Nanobody variants against a bacterial acylphosphatase

The nanobody covers a patch of bacterial acylphosphatase where a helix runs alongside the edge of a beta sheet. The helix presents mostly polar and charged side chains, while the strands mix aromatic and aliphatic side chains with polar ones and expose backbone for hydrogen bonding. All structures and effects on binding described here are computed predictions, not laboratory measurements.

Target sequence: MEKVLYKIVVKGKVQGVWFRKYTFNEATRLGIKGFVKNEINNTVYIEAEGTLTTLNEFVKWLHKGSPLSKVSLVTFEMDKLKYYKNFEIYS

Starting nanobody sequence: QVQLQESGGGLVQAGSSLRLACAATGSILSIILMGWYRQAPGKQRGMVAIIWSDDVLSYADSVKGRFTISRDNAKNTVYLQMNSLKPEDTATYYCHAHILIREGGRPRVRSYWGQGTQVTVSS

This is the structural model for those sequences.
Amino acid sequence: MEKVLYKIVVKGKVQGVWFRKYTFNEATRLGIKGFVKNEINNTVYIEAEGTLTTLNEFVKWLHKGSPLSKVSLVTFEMDKLKYYKNFEIYS
Amino acid sequence: QVQLQESGGGLVQAGSSLRLACAATGSILSIILMGWYRQAPGKQRGMVAIIWSDDVLSYADSVKGRFTISRDNAKNTVYLQMNSLKPEDTATYYCHAHILIREGGRPRVRSYWGQGTQVTVSS
């Protein structure tokens, strides 16, 4: 199974709602490596590495988000692997 | 080159129905998701309805029970049946897709937007 990288932007009410913690939990459940961070423009940015099947499950979950979030848009594009070893929450 | 071609918008009275269509054309390996977003003046663009590659459907709460998304896989086309239209549904409706393509001999996932179609619902 070939791994790929998704670069993901999540917009909506997605900061201050534990979004990064829930994203970490879901990425861990799926075996996804990468990171999640809050951006200054009130979005959440994610880089996620896994198989195409697991990444598509992950982005489907991101459209729902954490319980207190209101996700309005998720965009993602494939890019070259960076070979992340873990999934991390960045500030 | 992949293109999304939209049709079906218009001006209707509250309580009416409209059907939007969006066809994806070009060199497509597969479609990850395809669906509809809308944007009213002064608002952020938000999800209306999405059909996923595994046929799971996602709807915004405000349209559940009134709007139905469907797909013709042979034509790479999605439809949005909009029933019981309300003035609050007035917006520009955009087709949106994430599509696996071949680019430089390698598979790549890219996002695409249509140019938008206006839906105006008068009371």
């Amino acid at each position: 199974m070939e791994k790929v990288l998704y670069k993901i932007v999540v917009k909506g009410k997605v900061q201050g709602v534990w979004f990064r913690k829930y994203t970490f939990n879901e990425a861990t459940r799926l075996g996804i490596k990468g990171f999640v961070k809050n951006e200054i423009n009130n979005t959440v940015y994610i880089e996620a590495e896994g198989t195409l099947t697991t990444l598509n499950e992950f982005v489907k979950w991101l459209h729902k988000g954490s319980p207190l979030s209101k996700v309005s848009l998720v965009t993602f594009e494939m890019d070259k692997l960076k070979y992340y070893k873990n999934f991390e929450i960045y500030s | 080159q992949v293109q999304l071609q939209e049709s079906g918008g218009g001006l209707v009275q509250a309580g009416s129905s409209l059907r939007l269509a969006c066809a994806a054309t070009g060199s497509i390996l597969s479609i990850i998701l395809m669906g509809w977003y809308r944007q009213a003046p002064g608002k952020q663009r938000g999800m209306v309805a999405i059909i996923w590659s595994d046929d799971v459907l996602s709807y915004a709460d405000s349209v559940k029970g009134r709007f139905t998304i469907s797909r013709d896989n042979a034509k790479n086309t999605v439809y949005l049946q909009m029933n019981s239209l309300k003035p609050e549904d007035t917006a520009t409706y955009y087709c949106h897709a994430h599509i696996l393509i071949r680019e430089g001999g390698r598979p790549r996932v890219r996002s695409y937007w249509g140019q938008g179609t206006q839906v105006t619902v008068s009371s």

Each step applies one or more swaps to the working design, the best nanobody so far.

What happens when the starting nanobody takes S58I in CDR2 and S111P in CDR3? The pair is expected to enhance affinity and enters the working design. Binder Ser58 has no lasting partner, whereas Ile58 rests against target His63. Binder Pro111 replaces serine's hydrogen bond to target Glu77 with packing. Binder Ile50 and Val56 also reach the helix, and Trp52 shifts from target His63 to Asn56. More nonpolar contact and a stiffer CDR3 may both help, but their shares cannot be separated.

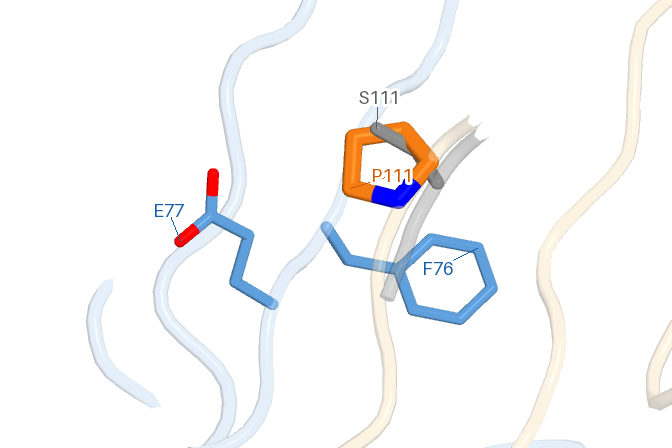
S111P is shown with target Phe76 and Glu77, with the old side chain gray, the new one orange and target residues blue. Here and below, any dashes link polar atoms that lie close in one sampled model; the text counts only contacts that most of the models share.

How does the design fare with D54G in CDR2 and V109F in CDR3? Predicted affinity falls sharply, so neither is kept. Binder Gly54 escapes the like charge of target Glu57 but gives up a salt bridge to Lys60. Binder Phe109 still touches target Tyr6 and Met78, yet loses valine's contact with Phe76 and its backbone hydrogen bond to Met78. The missing charge, the added bulk or both could be responsible.

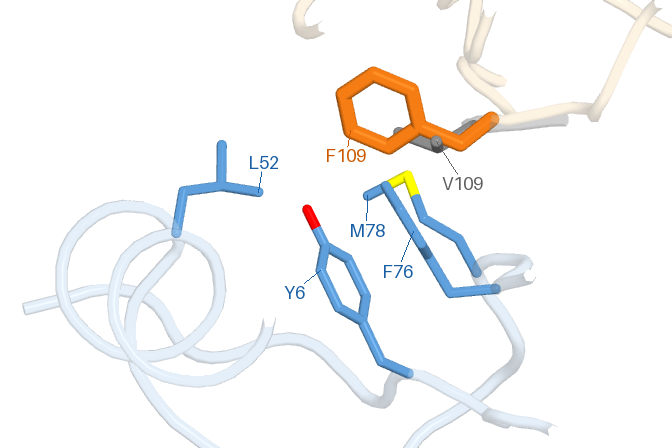
V109F is shown with target Tyr6, Leu52, Phe76 and Met78.

What follows from W52F and L57I in CDR2, with R106G in CDR3? Together they are expected to enhance affinity, and all are carried forward. Binder Trp52 lies against target Asn56, Val59 and Lys60, while the smaller Phe52 sits on Lys60 and His63. Binder Ile58 moves from target His63 to Lys64, and binder Ile32 settles on target Asn56. Removing binder Arg106 takes a positive charge away from target Lys80, and position 57 stays off the target. A better fit along the helix is a plausible reason.

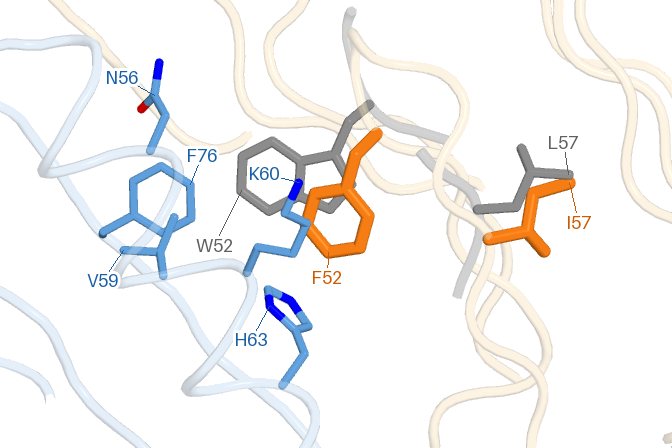
W52F and L57I appear with target Asn56, Val59, Lys60, His63 and Phe76.

What does the reverse swap G106R do alone? Expected affinity is about the same, and the working design keeps glycine. The restored CDR3 arginine again approaches target Lys80, apparently at little cost. This suggests that the preceding gain comes from CDR2, more likely from Phe52, the swapped residue that touches the target.

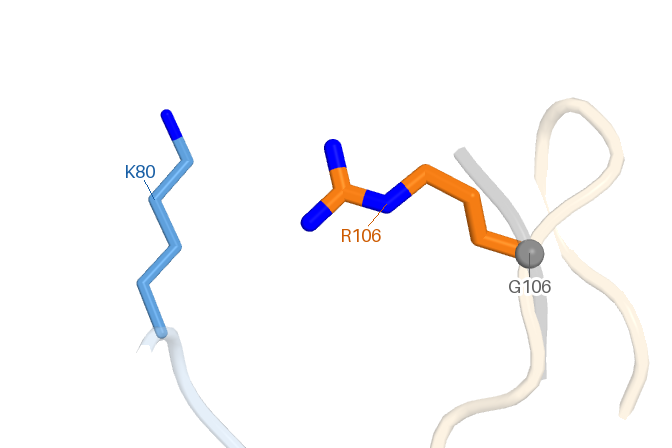
G106R is shown with target Lys80.

How does I58D in CDR2 compare? It leaves predicted affinity essentially unchanged and is not adopted. Binder Ile58 leans on target Lys64, while Asp58 forms a salt bridge with it, and binder Pro111 loses touch with target Glu77. Lysine offers both a hydrocarbon stem and a charged tip, which may explain why such different partners serve about equally.

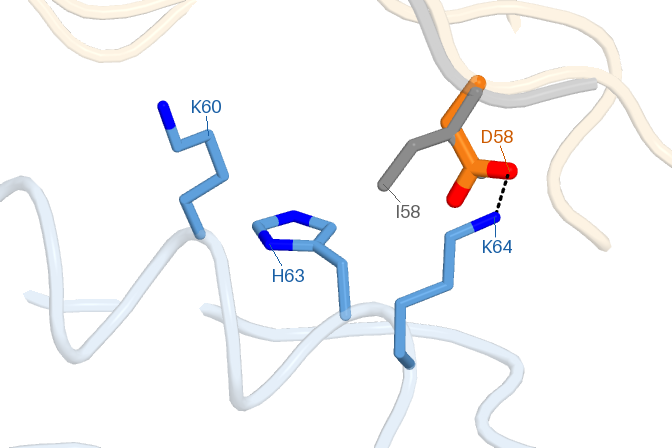
I58D appears with target Lys60, His63 and Lys64.

What comes of L33K in CDR1, I58V in CDR2 and P107K in CDR3? The set is expected to reduce affinity and is dropped. Binder Lys33 keeps leucine's contact with target Phe76, packs against His63, and hydrogen bonds to His63 and the Val74 backbone. Binder Val58 no longer reaches target Lys64, and position 107 only grazes target Met78 either way. The new bonds may fail to repay the cost of stripping water from a charged lysine, though the shorter Val58 could also matter.

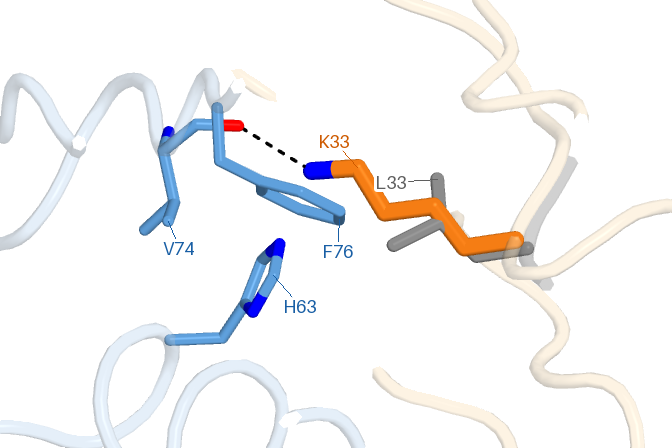
L33K is shown with target His63, Val74 and Phe76.

What about L33Q in CDR1 with D54Y in CDR2? A large loss of affinity is predicted, and the working design stands. Binder Gln33 meets target Phe76 as leucine does, but Tyr54 finds no stable contact to replace the salt bridge to target Lys60. Binder Ile32 also comes off target Phe76. Losing Asp54 again accompanies a steep decline, which hints that its charge matters, although a polar group beside the target's aromatic ring may share the blame.

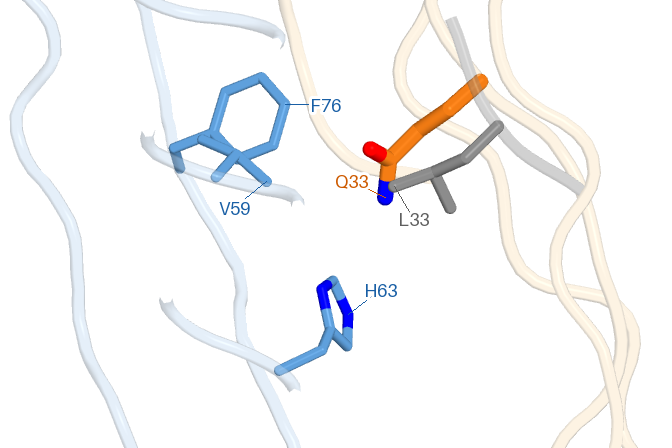
L33Q appears with target Val59, His63 and Phe76.

How does CDR3 respond to L100I and V109L? Modelled affinity hardly moves, so both are set aside. Binder position 100 makes only glancing contact before and after. Binder Leu109 covers target Tyr6, Phe76 and Met78 as valine does, but without the backbone hydrogen bond to Met78, and several helix contacts shift or lapse. Aliphatic packing here therefore seems more important than that bond.

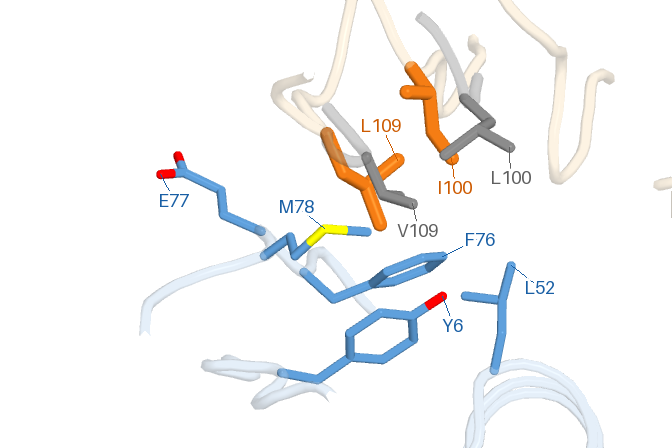
V109L and L100I are shown with target Tyr6, Leu52, Phe76, Glu77 and Met78.

What is the effect of D55G and I57P in CDR2, with P107R in CDR3? No clear change in affinity is expected, and none is retained. Binder positions 55 and 57 have no persistent target partner in either form, which may explain their tolerance. Binder Arg107 exchanges proline's light touch on target Met78 for a salt bridge to Glu2, while binder Val56 leaves target Lys60.

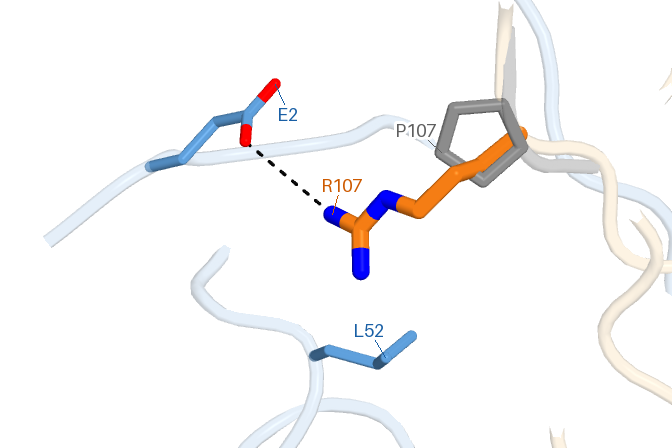
P107R is shown with target Glu2 and Leu52.

And P107R by itself? Predicted affinity again holds level, so proline stays. The salt bridge from binder Arg107 to target Glu2 forms with no contact lost elsewhere, so it appears to add little. An ion pair at the rim of an interface often competes poorly with water.

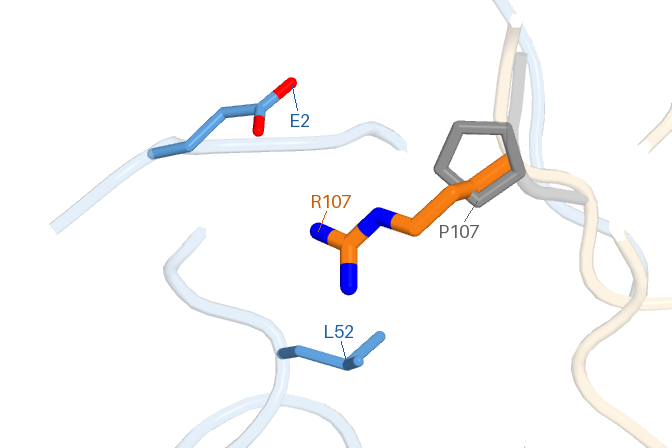
The single swap P107R appears with target Glu2 and Leu52.

What happens with H98M, R108M and V109F, all in CDR3? They are expected to reduce affinity greatly and are discarded. Binder Met98 stays against target Phe76 but loses histidine's hydrogen bond to that residue's backbone and its contact with Thr75. Binder Met108 presses closer to target Met78 than arginine does. Binder Phe109 keeps its backbone bond this time, but trades target Phe76 for Leu52. Both Phe109 variants lose that aromatic contact and fare poorly, suggesting that the ring is too large, though it is never tested alone.

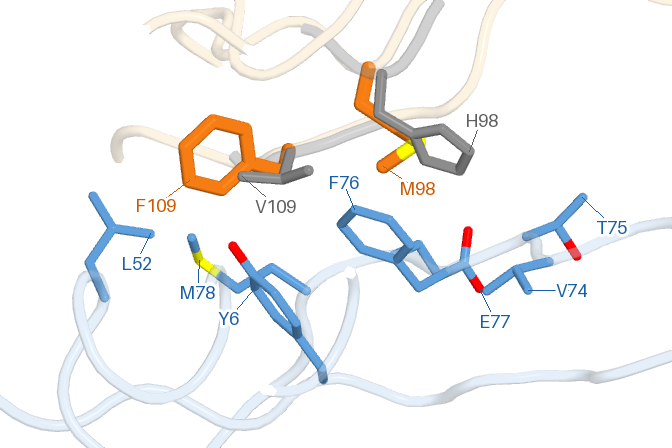
V109F and H98M are shown with target residues including Tyr6, Leu52, Thr75, Phe76 and Met78.

Where do F52Y in CDR2 and P111S in CDR3 lead? Computed affinity drops steeply, and the working design is unchanged. Binder Tyr52 keeps the packing against target Lys60 and His63 and adds a hydrogen bond to His63. Binder Ser111 merely brushes the strand where proline rests on target Glu77, and binder Ile32 leaves target Asn56. A looser CDR3 or the cost of burying a hydroxyl could outweigh the added bond.

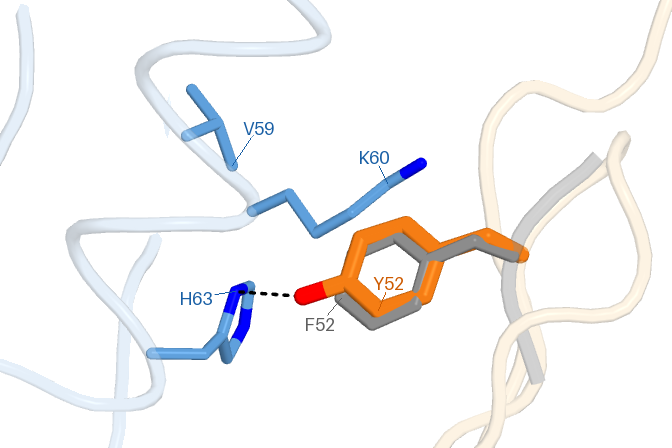
F52Y appears with target Val59, Lys60 and His63.

What does I32H do in CDR1? This swap alone is expected to reduce affinity by a wide margin, so isoleucine remains. Binder Ile32 fits against target Asn56 and Phe76, whereas His32 only skims Tyr6, Leu52 and Asn56. Binder Val109 also loses target Tyr6. A flat, polar ring seems unable to replace a branched hydrocarbon in this cluster.

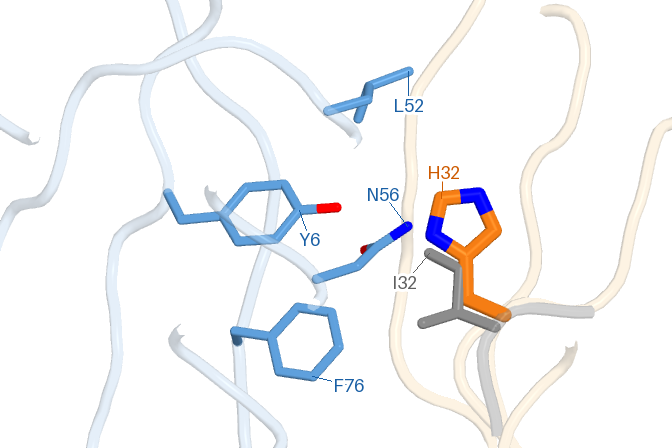
I32H is shown with target Tyr6, Leu52, Asn56 and Phe76.

How do V109L and P111R fare together in CDR3? Much weaker binding is predicted, and they are not kept. Binder Leu109 retains valine's packing partners and adds target Glu77, again without the backbone bond. Binder Arg111 replaces proline's packing with a salt bridge to target Glu77, and both touches and hydrogen bonds to Thr75. These contacts do not explain the decline. Since Leu109 is tolerated in an earlier step, suspicion falls on position 111, perhaps through the loss of proline's rigidity.

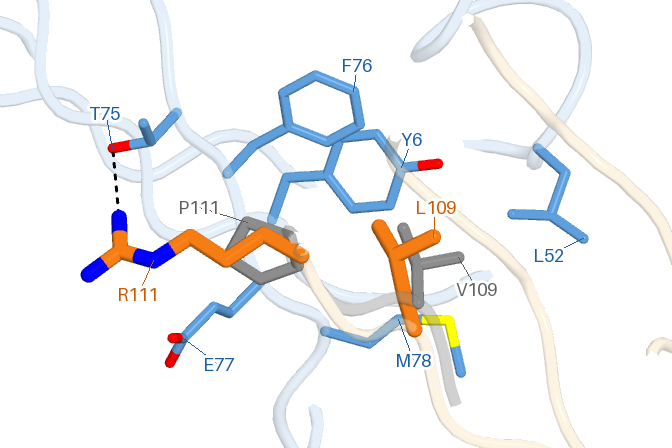
V109L and P111R appear with target Tyr6, Leu52, Thr75, Phe76, Glu77 and Met78.

What results from F52G and I58V in CDR2, with P111G in CDR3? The combination is expected to reduce affinity severely and is rejected. Binder Gly52 has no ring to lay on target Lys60 and His63, and Gly111 loses target Glu77. The backbone bond from binder Val109 to target Met78 also disappears. Binder Val58 touches target His63 as well as Lys64, but this probably cannot offset the empty space and flexibility that the glycines bring.

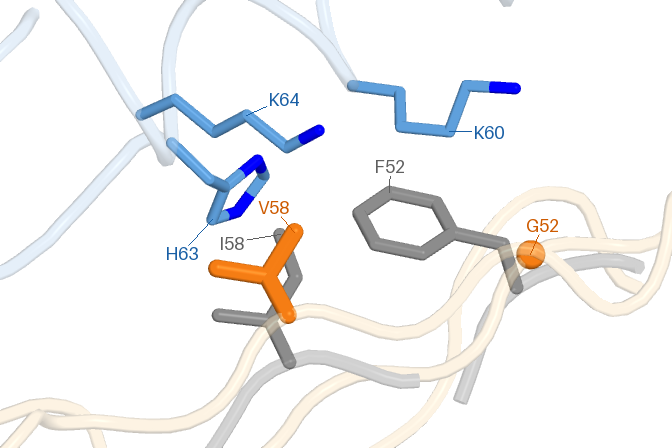
I58V and F52G are shown with target Lys60, His63 and Lys64.

What does R108G do in CDR3? It is expected to enhance affinity and joins the working design. Binder Arg108 and Gly108 both just graze target Met78, so the contacts offer no explanation. Glycine may let the loop turn with less strain beside binder Val109, but that is conjecture.

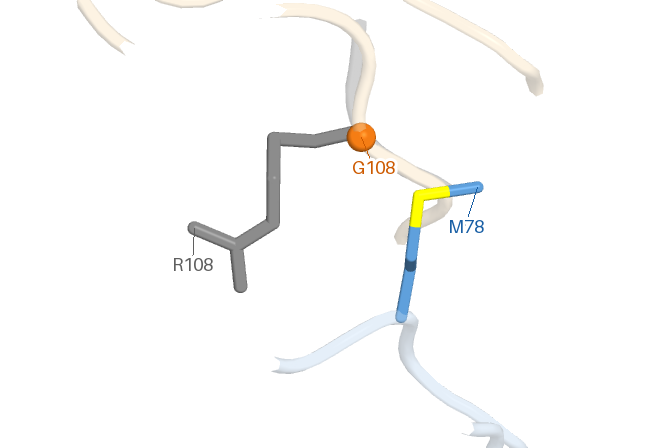
R108G appears with target Met78.

How does the design respond to I32Q and L33R in CDR1, with P107I in CDR3? Predicted affinity is far lower, and the swaps are left out. Binder Gln32 loses isoleucine's packing against target Asn56 and Phe76. Binder Arg33 keeps target Phe76, reaches Val59, and hydrogen bonds to His63 and the Val74 backbone, while binder Phe52 shifts from target His63 to Val59. Binder position 107 remains marginal. The pattern echoes I32H and L33K, suggesting that extra polar bonds are a poor substitute for nonpolar fit in CDR1.

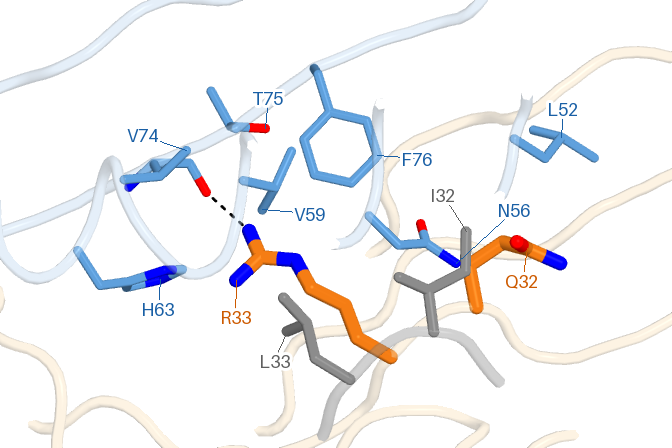
L33R and I32Q are shown with target residues including Asn56, Val59, His63, Val74 and Phe76.

The best design overall carries W52F, L57I, S58I, R106G, R108G and S111P. Its interface is modelled with confidence, and its expected affinity is far above that of the starting nanobody.

Final nanobody sequence: QVQLQESGGGLVQAGSSLRLACAATGSILSIILMGWYRQAPGKQRGMVAIIFSDDVIIYADSVKGRFTISRDNAKNTVYLQMNSLKPEDTATYYCHAHILIREGGGPGVRPYWGQGTQVTVSS

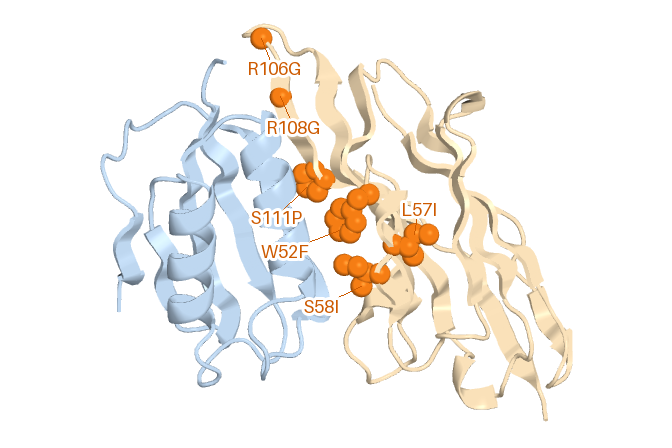
The whole final complex shows the target in pale blue and the binder in pale orange, with side chains that differ from the start as orange spheres.

The predictions favor a binder that surrounds target Phe76 with moderately sized aliphatic side chains: Ile32, Leu33, and valine or leucine at 109, which also covers target Tyr6 and Met78. The evidence is most direct for Ile32. Along the same strand, binder His98 bonds to the target backbone, Tyr37 and Trp113 cover target Leu73, and Arg110 pairs with target Glu77 beside a rigid Pro111. On the helix, the favored binder places Phe52 across target Lys60 and His63 and keeps an acidic Asp54 for Lys60, with its Ile50 and Val56 packing nearby. Either isoleucine or aspartate at binder position 58 suits target Lys64, and glycine is preferred to arginine at binder position 108.

The predictions disfavor variants with polar or charged residues at binder positions 32 and 33, phenylalanine at 109, glycine or tyrosine at 52, or replacements for Asp54, His98 and Pro111, though most of these swaps are seen only in combination. Binder positions 55, 57, 106 and 107 appear more forgiving. Across the series, predicted affinity follows close nonpolar fit more reliably than it follows added hydrogen bonds or salt bridges.